Q: The target is Ribonuclease P protein component.

Target sequence: MAFNSIVKFELDFSRKYRITKTKDFIEVYNLGNWFNDPLLDVSVKSNTLGITRLGLSVSKSLGNAHERNLIKRRVRNLFINTKNIKKGWDIVVIPKKKSLETEFKFFRKTFINSLQYLCVIPITTTGLENVNEK

Starting minibinder sequence: EPRLSPRARRYIRQFARSLRQFREADGEISAEEYRERAAFFKAFLESRGLYGISPDFLVRELRRLVQ

Computed backbone of the complex, before any changes:
């Protein structure tokens, strides 16, 4: 009994963090603040929900179904694993075709830069030295 | 007052709009956060080929535009 409740809660939790309604996408497109880049465009708009949601807009012209699903998974994983995203925002991410030719580490860097530029995550004040000269 | 290209002015206004929306949602922006955001934004401007804009000017201009 408890196990089934825990699994259902986790599934419901992930759904509430997604923008699904067309009206909500349109509001972010029209009223949001934009970051434009060759790898992706991002728009953010504040909401009144107390949580931050992710909307993915991946054009069919970007690539085949496998390629589009790969990019969707990359963005979702980045959203889930990026710490300190401010609560109360609708974030729409629009990957571009160049992102298919880009290594994940550079895609991740651009994704993080977009959120910093749009003021929905803190700016790192010091360069952390991840120096492992192996 | 430094002379700013029209392109630099557009970026400054765009970034200020993001800061204003953040303040309206999350409350006042601290002086330290303005300095951190201005340093980030200076690096962004340089990545777009726009050099020679001081962080102190950016802090003052962003604060003026955000209010």

Every structure and effect on binding here is a computed prediction rather than a measurement.

Would you expect Y11L+F22E to help this binder engage the target?

A: No, it should hinder engagement severely, and no reliable binding mode emerges. In the starting binder's first helix, Y11 grazes target Y117, while F22 rests against target K86 and C119. Losing the ring at 11 or placing a charge beside C119 could be responsible, but the pair doesn't separate them.

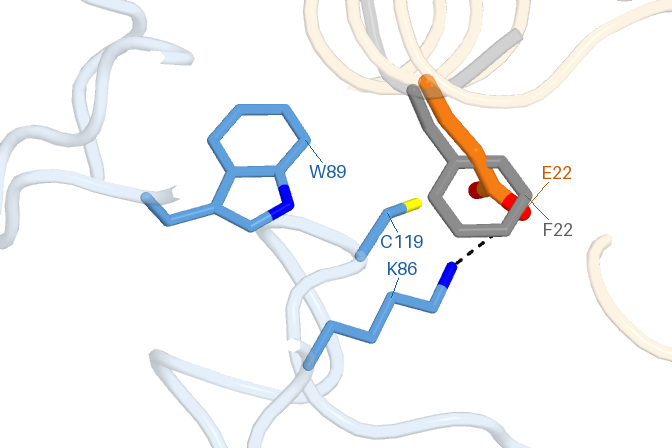
F22E near target K86, W89 and C119, with the old side chain gray, the new one orange and target residues blue. Dashes in these pictures mark polar contacts in a single prediction; the text counts only contacts that most of the models share.

Q: In terms of binding, is F41V an improvement or a regression?

A: A large predicted regression. Binder F41, in the second helix, lies against target Y117, and with valine the binder has no dependable placement. Valine is probably too short to reach the tyrosine ring.

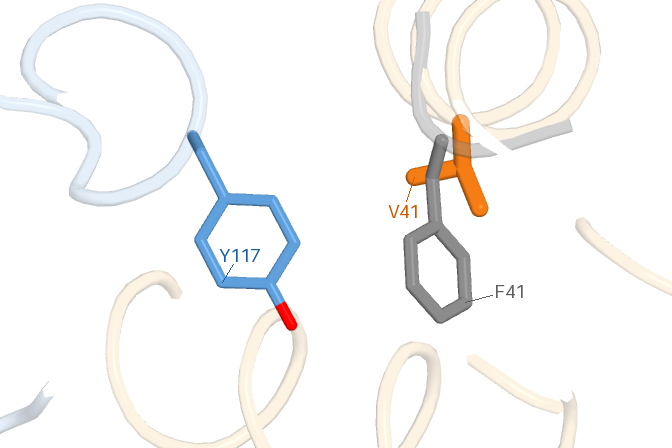
F41V beside target Y117.

Q: Should S18R+R37V be considered a downgrade from the incumbent?

A: Yes, a steep downgrade in predicted binding, with no trustworthy pose. In the incumbent, S18 on the first helix touches target L118, while R37 on the second lies along target C119 and I123 and hydrogen-bonds to the I121 backbone. Arginine may crowd position 18, and valine's side chain cannot make that bond; either could matter.

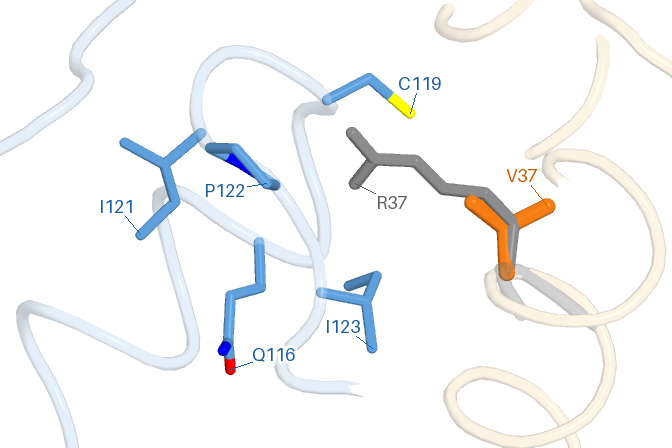
R37V, overlaid on the earlier design's pose, near target Q116, C119, I121, P122 and I123.

Q: Is binding enhanced by F44V?

A: No, it is predicted to be greatly diminished. Binder F44, in the second helix, nestles against target F35 and Y117, and the mutant has no convincing docked arrangement. A small branched side chain presumably cannot fill this aromatic cluster.

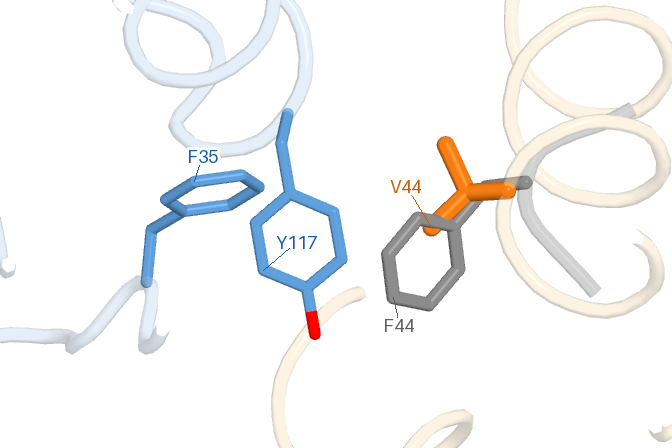
F44V beside target F35 and Y117.

Q: With Q14N, would the binder hold the target more firmly?

A: Yes, more firmly by prediction, and this mutant becomes the incumbent. Binder Q14, in the first helix, hydrogen-bonds to target Y117. Asparagine keeps that bond and adds one to the backbone of target W34. The shorter amide seems to fit this spot better.

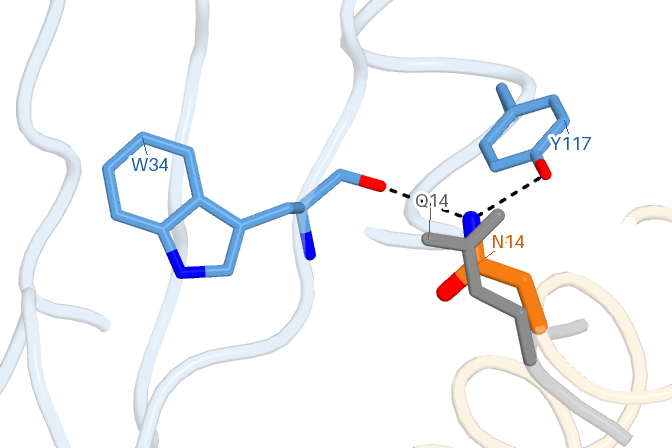
Q14N with target W34 and Y117.

Q: Tell me if Y11W compromises binding.

A: No, predicted binding is intact and about level, so the incumbent stays. Tryptophan leans on target Y117, which binder Y11 only grazes, but binder N14 loses its bond to the target W34 backbone. The changes may cancel, or both may be minor.

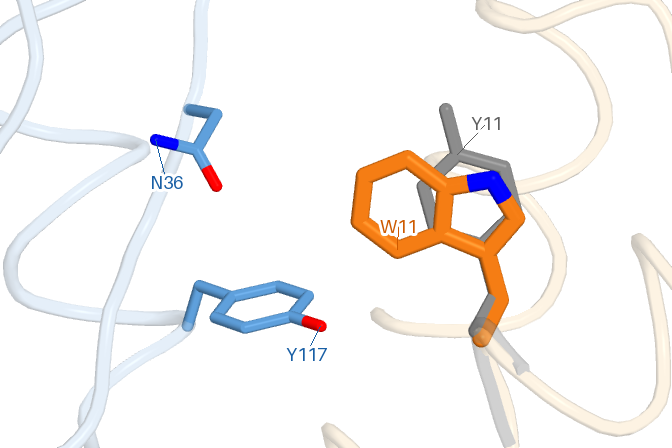
Y11W near target N36 and Y117.

Q: Would you expect N14L to help engagement?

A: No, it should hinder engagement. Binder N14 hydrogen-bonds to target Y117 and the W34 backbone, whereas leucine merely brushes Y117. The two side chains are similar in size, which suggests that the polar amide is what counts.

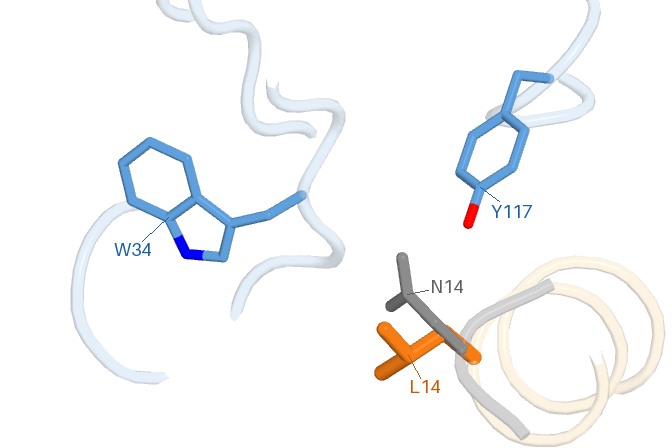
N14L with target W34 and Y117.

Q: Is R7E+F22A an improvement or a regression?

A: A large predicted improvement, and both substitutions enter the incumbent. Position 7, in the binder's first helix, has no lasting target contact either way, and A22 gives up most of the ring's contact with target K86 and C119. Binder R37 regains the starting design's bond to the target I121 backbone, though it nears the similarly positive K86. Binder F40 picks up target N113, and binder Q21 loses its bond to target N33. Removing the ring may let the helices settle differently, but neither substitution can be credited alone.

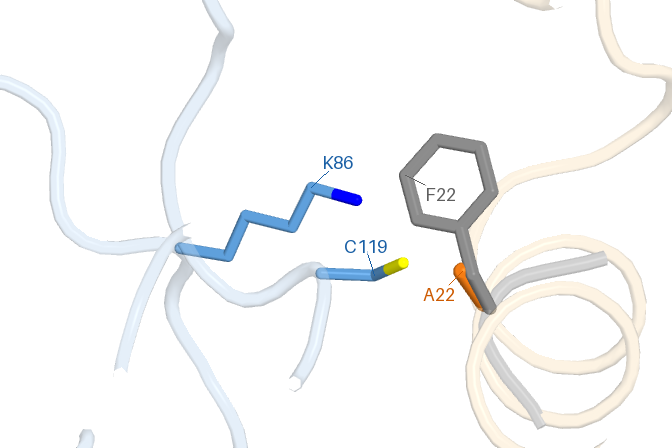
F22A beside target K86 and C119.

Q: Should Y11F count as a downgrade?

A: No, it is predicted to be a lateral move, and Y11 stays. Either ring only skims target Y117, so the binder's hydroxyl here appears to contribute little.

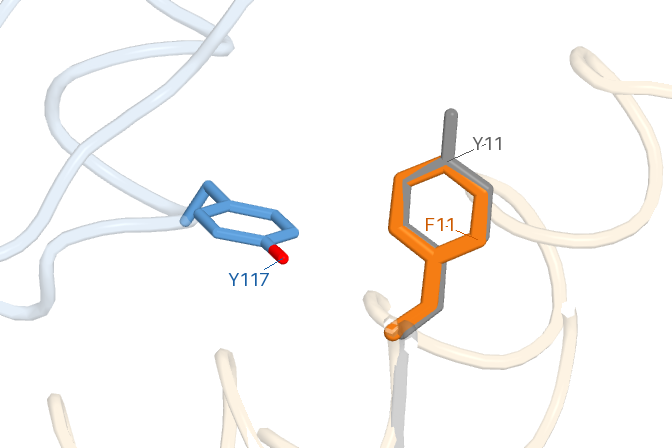
Y11F near target Y117.

Q: Does R17H enhance binding?

A: No, modelled binding is diminished. Binder R17, in the first helix, both touches and hydrogen-bonds to target N33. Histidine keeps the touch without the bond, perhaps for lack of reach, and binder F40 loses target N113.

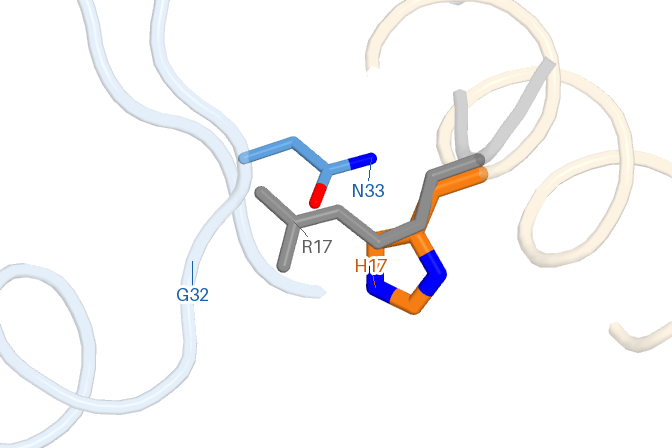
R17H near target G32 and N33.

Q: Would Q21S give a firmer hold?

A: Yes, a firmer hold is expected, and S21 joins the incumbent. Binder Q21, in the first helix, rests on target W89; serine instead hydrogen-bonds to target N33. A short polar side chain seems well placed for that partner.

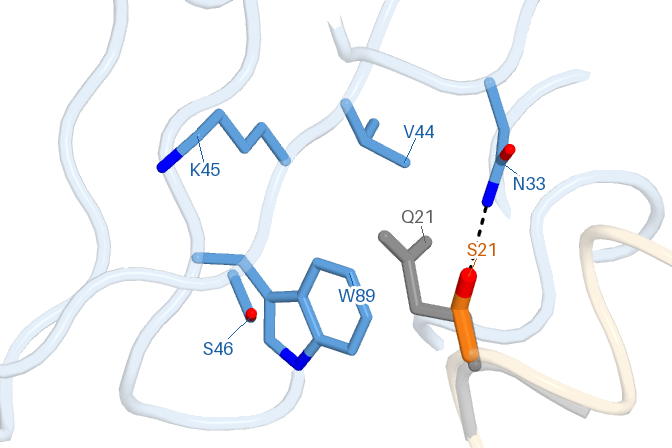
Q21S with target N33, V44, K45, S46 and W89.

Q: Tell me whether N14H+R37N compromises binding.

A: Yes, predicted binding is badly compromised. Histidine loses binder N14's hydrogen bond and close fit with target Y117. Asparagine loses binder R37's bonds to the target Q116 and I121 backbones and scarcely reaches C119 and I123. Binder F15 gains contact with target C119, apparently too little to compensate. Either substitution could dominate the loss.

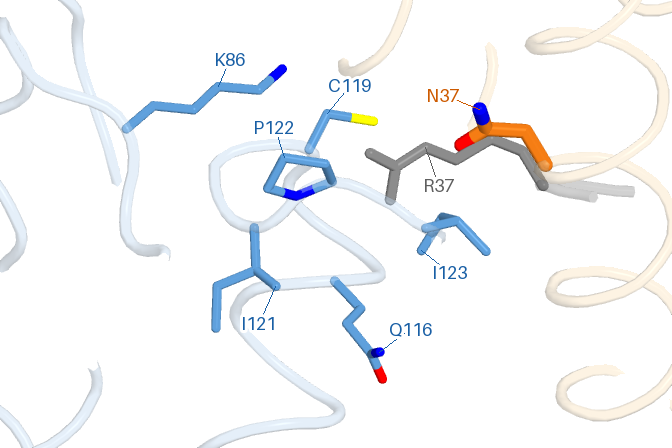
R37N among target K86, Q116, C119, I121, P122 and I123.

Q: Would you expect R3V to help the binder engage?

A: No, predicted engagement seems unaffected, and the incumbent stands. This binder loop position makes no persistent target contact as arginine or valine, which probably explains the indifference.

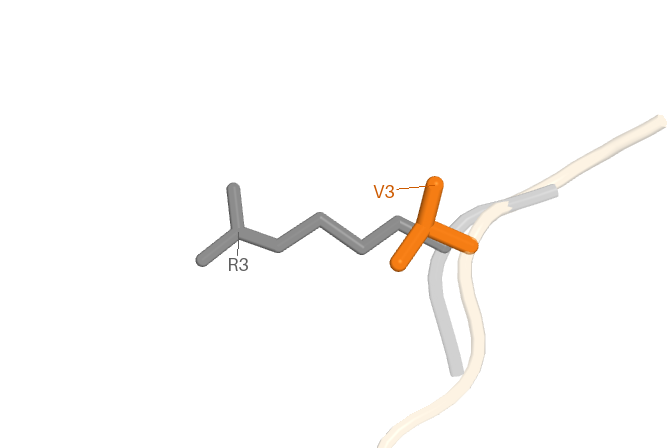
R3V, with no target residue close enough to draw.

Q: For binding, is F15L an improvement or a regression?

A: A predicted regression. Binder F15, in the first helix, presses on target Y117, while leucine only grazes Y117 and C119. Neighbouring binder N14 also loses its bond and contact with Y117, so the ring may help hold that amide in position.

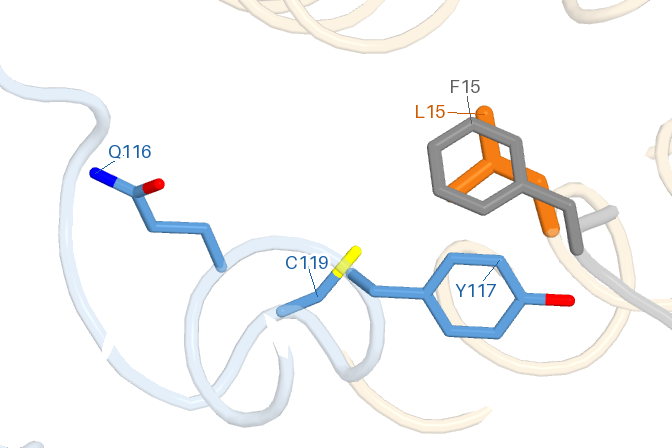
F15L near target Q116, Y117 and C119.

Q: Is A25K a downgrade from the incumbent?

A: No, it is computed to be essentially a lateral move, and isn't carried forward. Binder A25, in the first helix, hardly reaches target W89. Lysine stretches over target S46, G88 and W89 and hydrogen-bonds to the N47 and G88 backbones, but binder D26 loses its snug contact with target K86. That loss, or the cost of ordering a flexible lysine, may offset the gains.

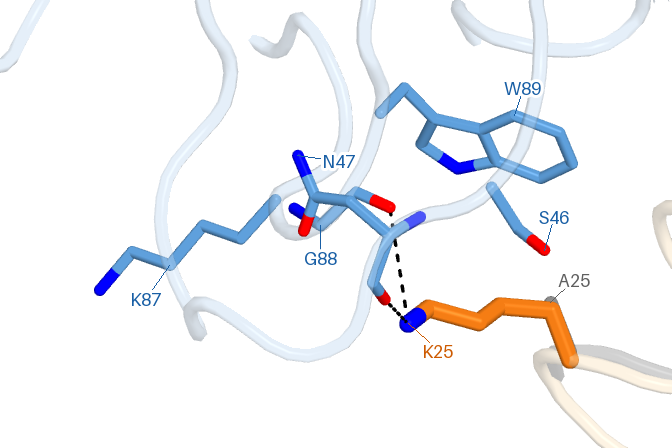
A25K with target S46, N47, K87, G88 and W89.

Q: Is binding enhanced by E36Q?

A: No, it is essentially unaltered in the prediction, so E36 stays. This residue in the binder's second helix shifts from target T124 to I123, while binder F40 loses I123. The negative charge appears dispensable.

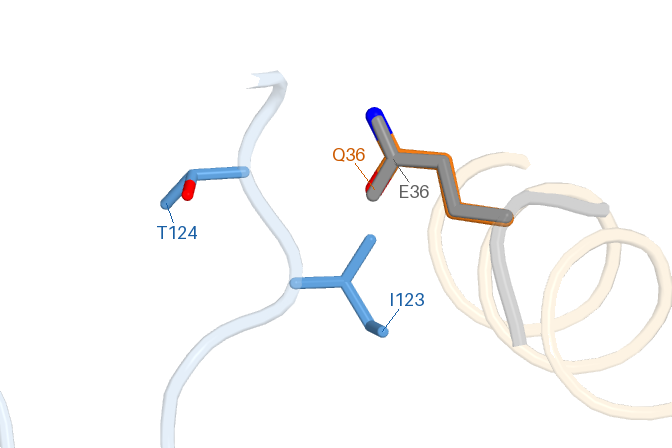
E36Q beside target I123 and T124.

Q: Would the binder hold on more firmly with F40V+F41D?

A: No, far less firmly by prediction. In the binder's second helix, F40 spans target N113, Q116, Y117 and I123, and F41 meets Y117. Neither replacement keeps a stable contact, and binder N14 also lets go of Y117. Binder R37 gains a bond to the Y117 backbone and leaves target K86, but that seemingly cannot make up for stripping hydrophobic cover from the tyrosine.

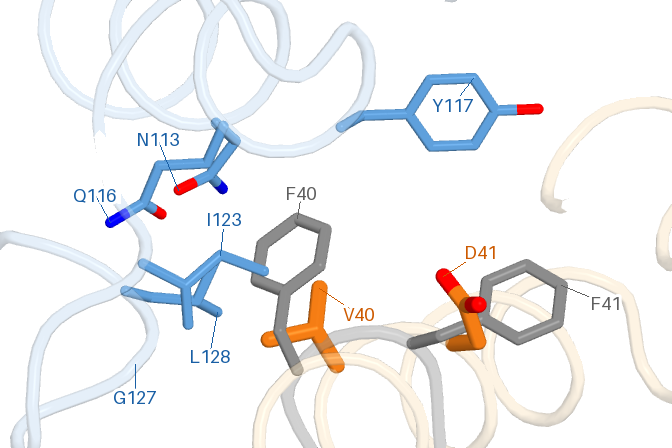
F40V+F41D near target N113, Q116, Y117 and I123.

Q: Tell me if E36F+F41L compromises binding.

A: Yes, it is expected to compromise binding severely. Binder F36 spreads across target I123, T124 and T125, where glutamate meets only T124, but binder L41 loses target Y117. Since F41V alone is also very damaging, the missing ring at 41 is the likelier cause, though E36F isn't tested separately.

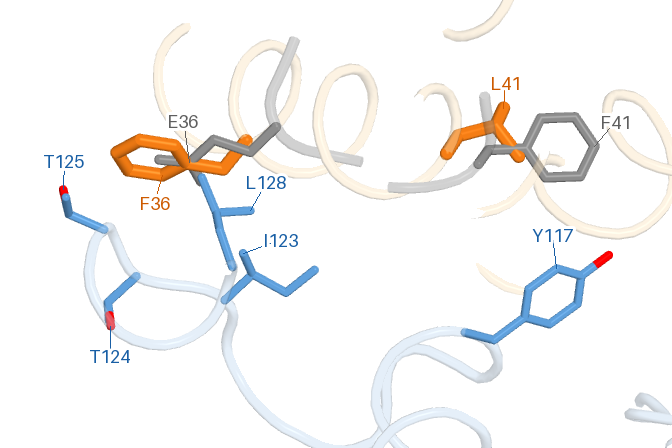
E36F+F41L with target Y117, I123, T124, T125 and L128.

Q: Would you expect D26E to help engagement?

A: No, engagement should be about the same, and D26 stays. In the binder's first helix, either acid lies against target K86 and forms a salt bridge with it, so the extra length seems to add nothing.

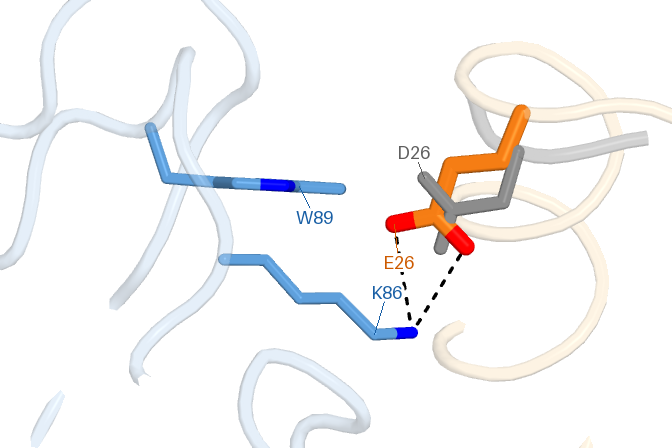
D26E beside target K86 and W89.

Q: Which design is best overall?

A: The one carrying R7E+Q14N+Q21S+F22A. It is predicted to bind far better than the start, with a confidently modelled interface.

Its sequence: EPRLSPEARRYIRNFARSLRSAREADGEISAEEYRERAAFFKAFLESRGLYGISPDFLVRELRRLVQ

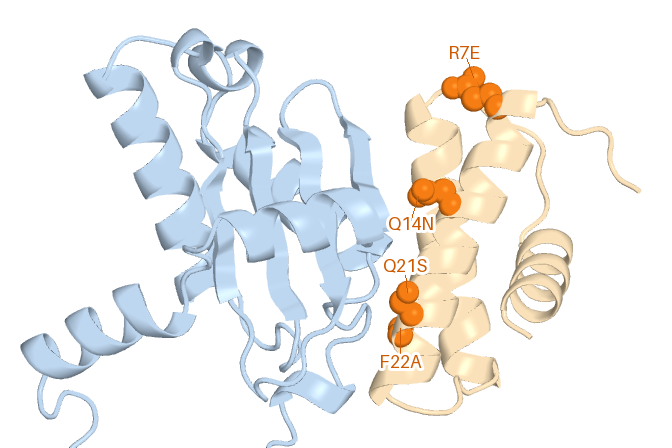
The final complex, target pale blue and binder pale orange, with side chains that differ from the start as orange spheres.

Q: What does this target want from a binder?

A: The predictions favor aromatic rings around target Y117, supplied by binder F15, F41 and F44, and probably F40, which is changed only in a pair. Beside them, they favor a short amide at binder position 14 for Y117, serine at 21 for target N33, and arginine over histidine at 17.

The best design also keeps binder R37 reaching the target Q116 and I121 backbones, although the evidence for it comes from paired substitutions. Either acid at binder position 26 can pair with target K86. Binder S18 and L19 meet target L118 and C119, and binder R48 bonds to the target N36 backbone and forms a salt bridge with D37, but none is tested alone.

The predictions argue against swapping the central rings for smaller aliphatic side chains or putting leucine at 14. A large ring at 22 isn't needed: alanine is favored there, at least together with E7. Extra contacts from binder W11 or K25 bring no expected gain, so the priority is to keep the rings and hydrogen bond that surround target Y117.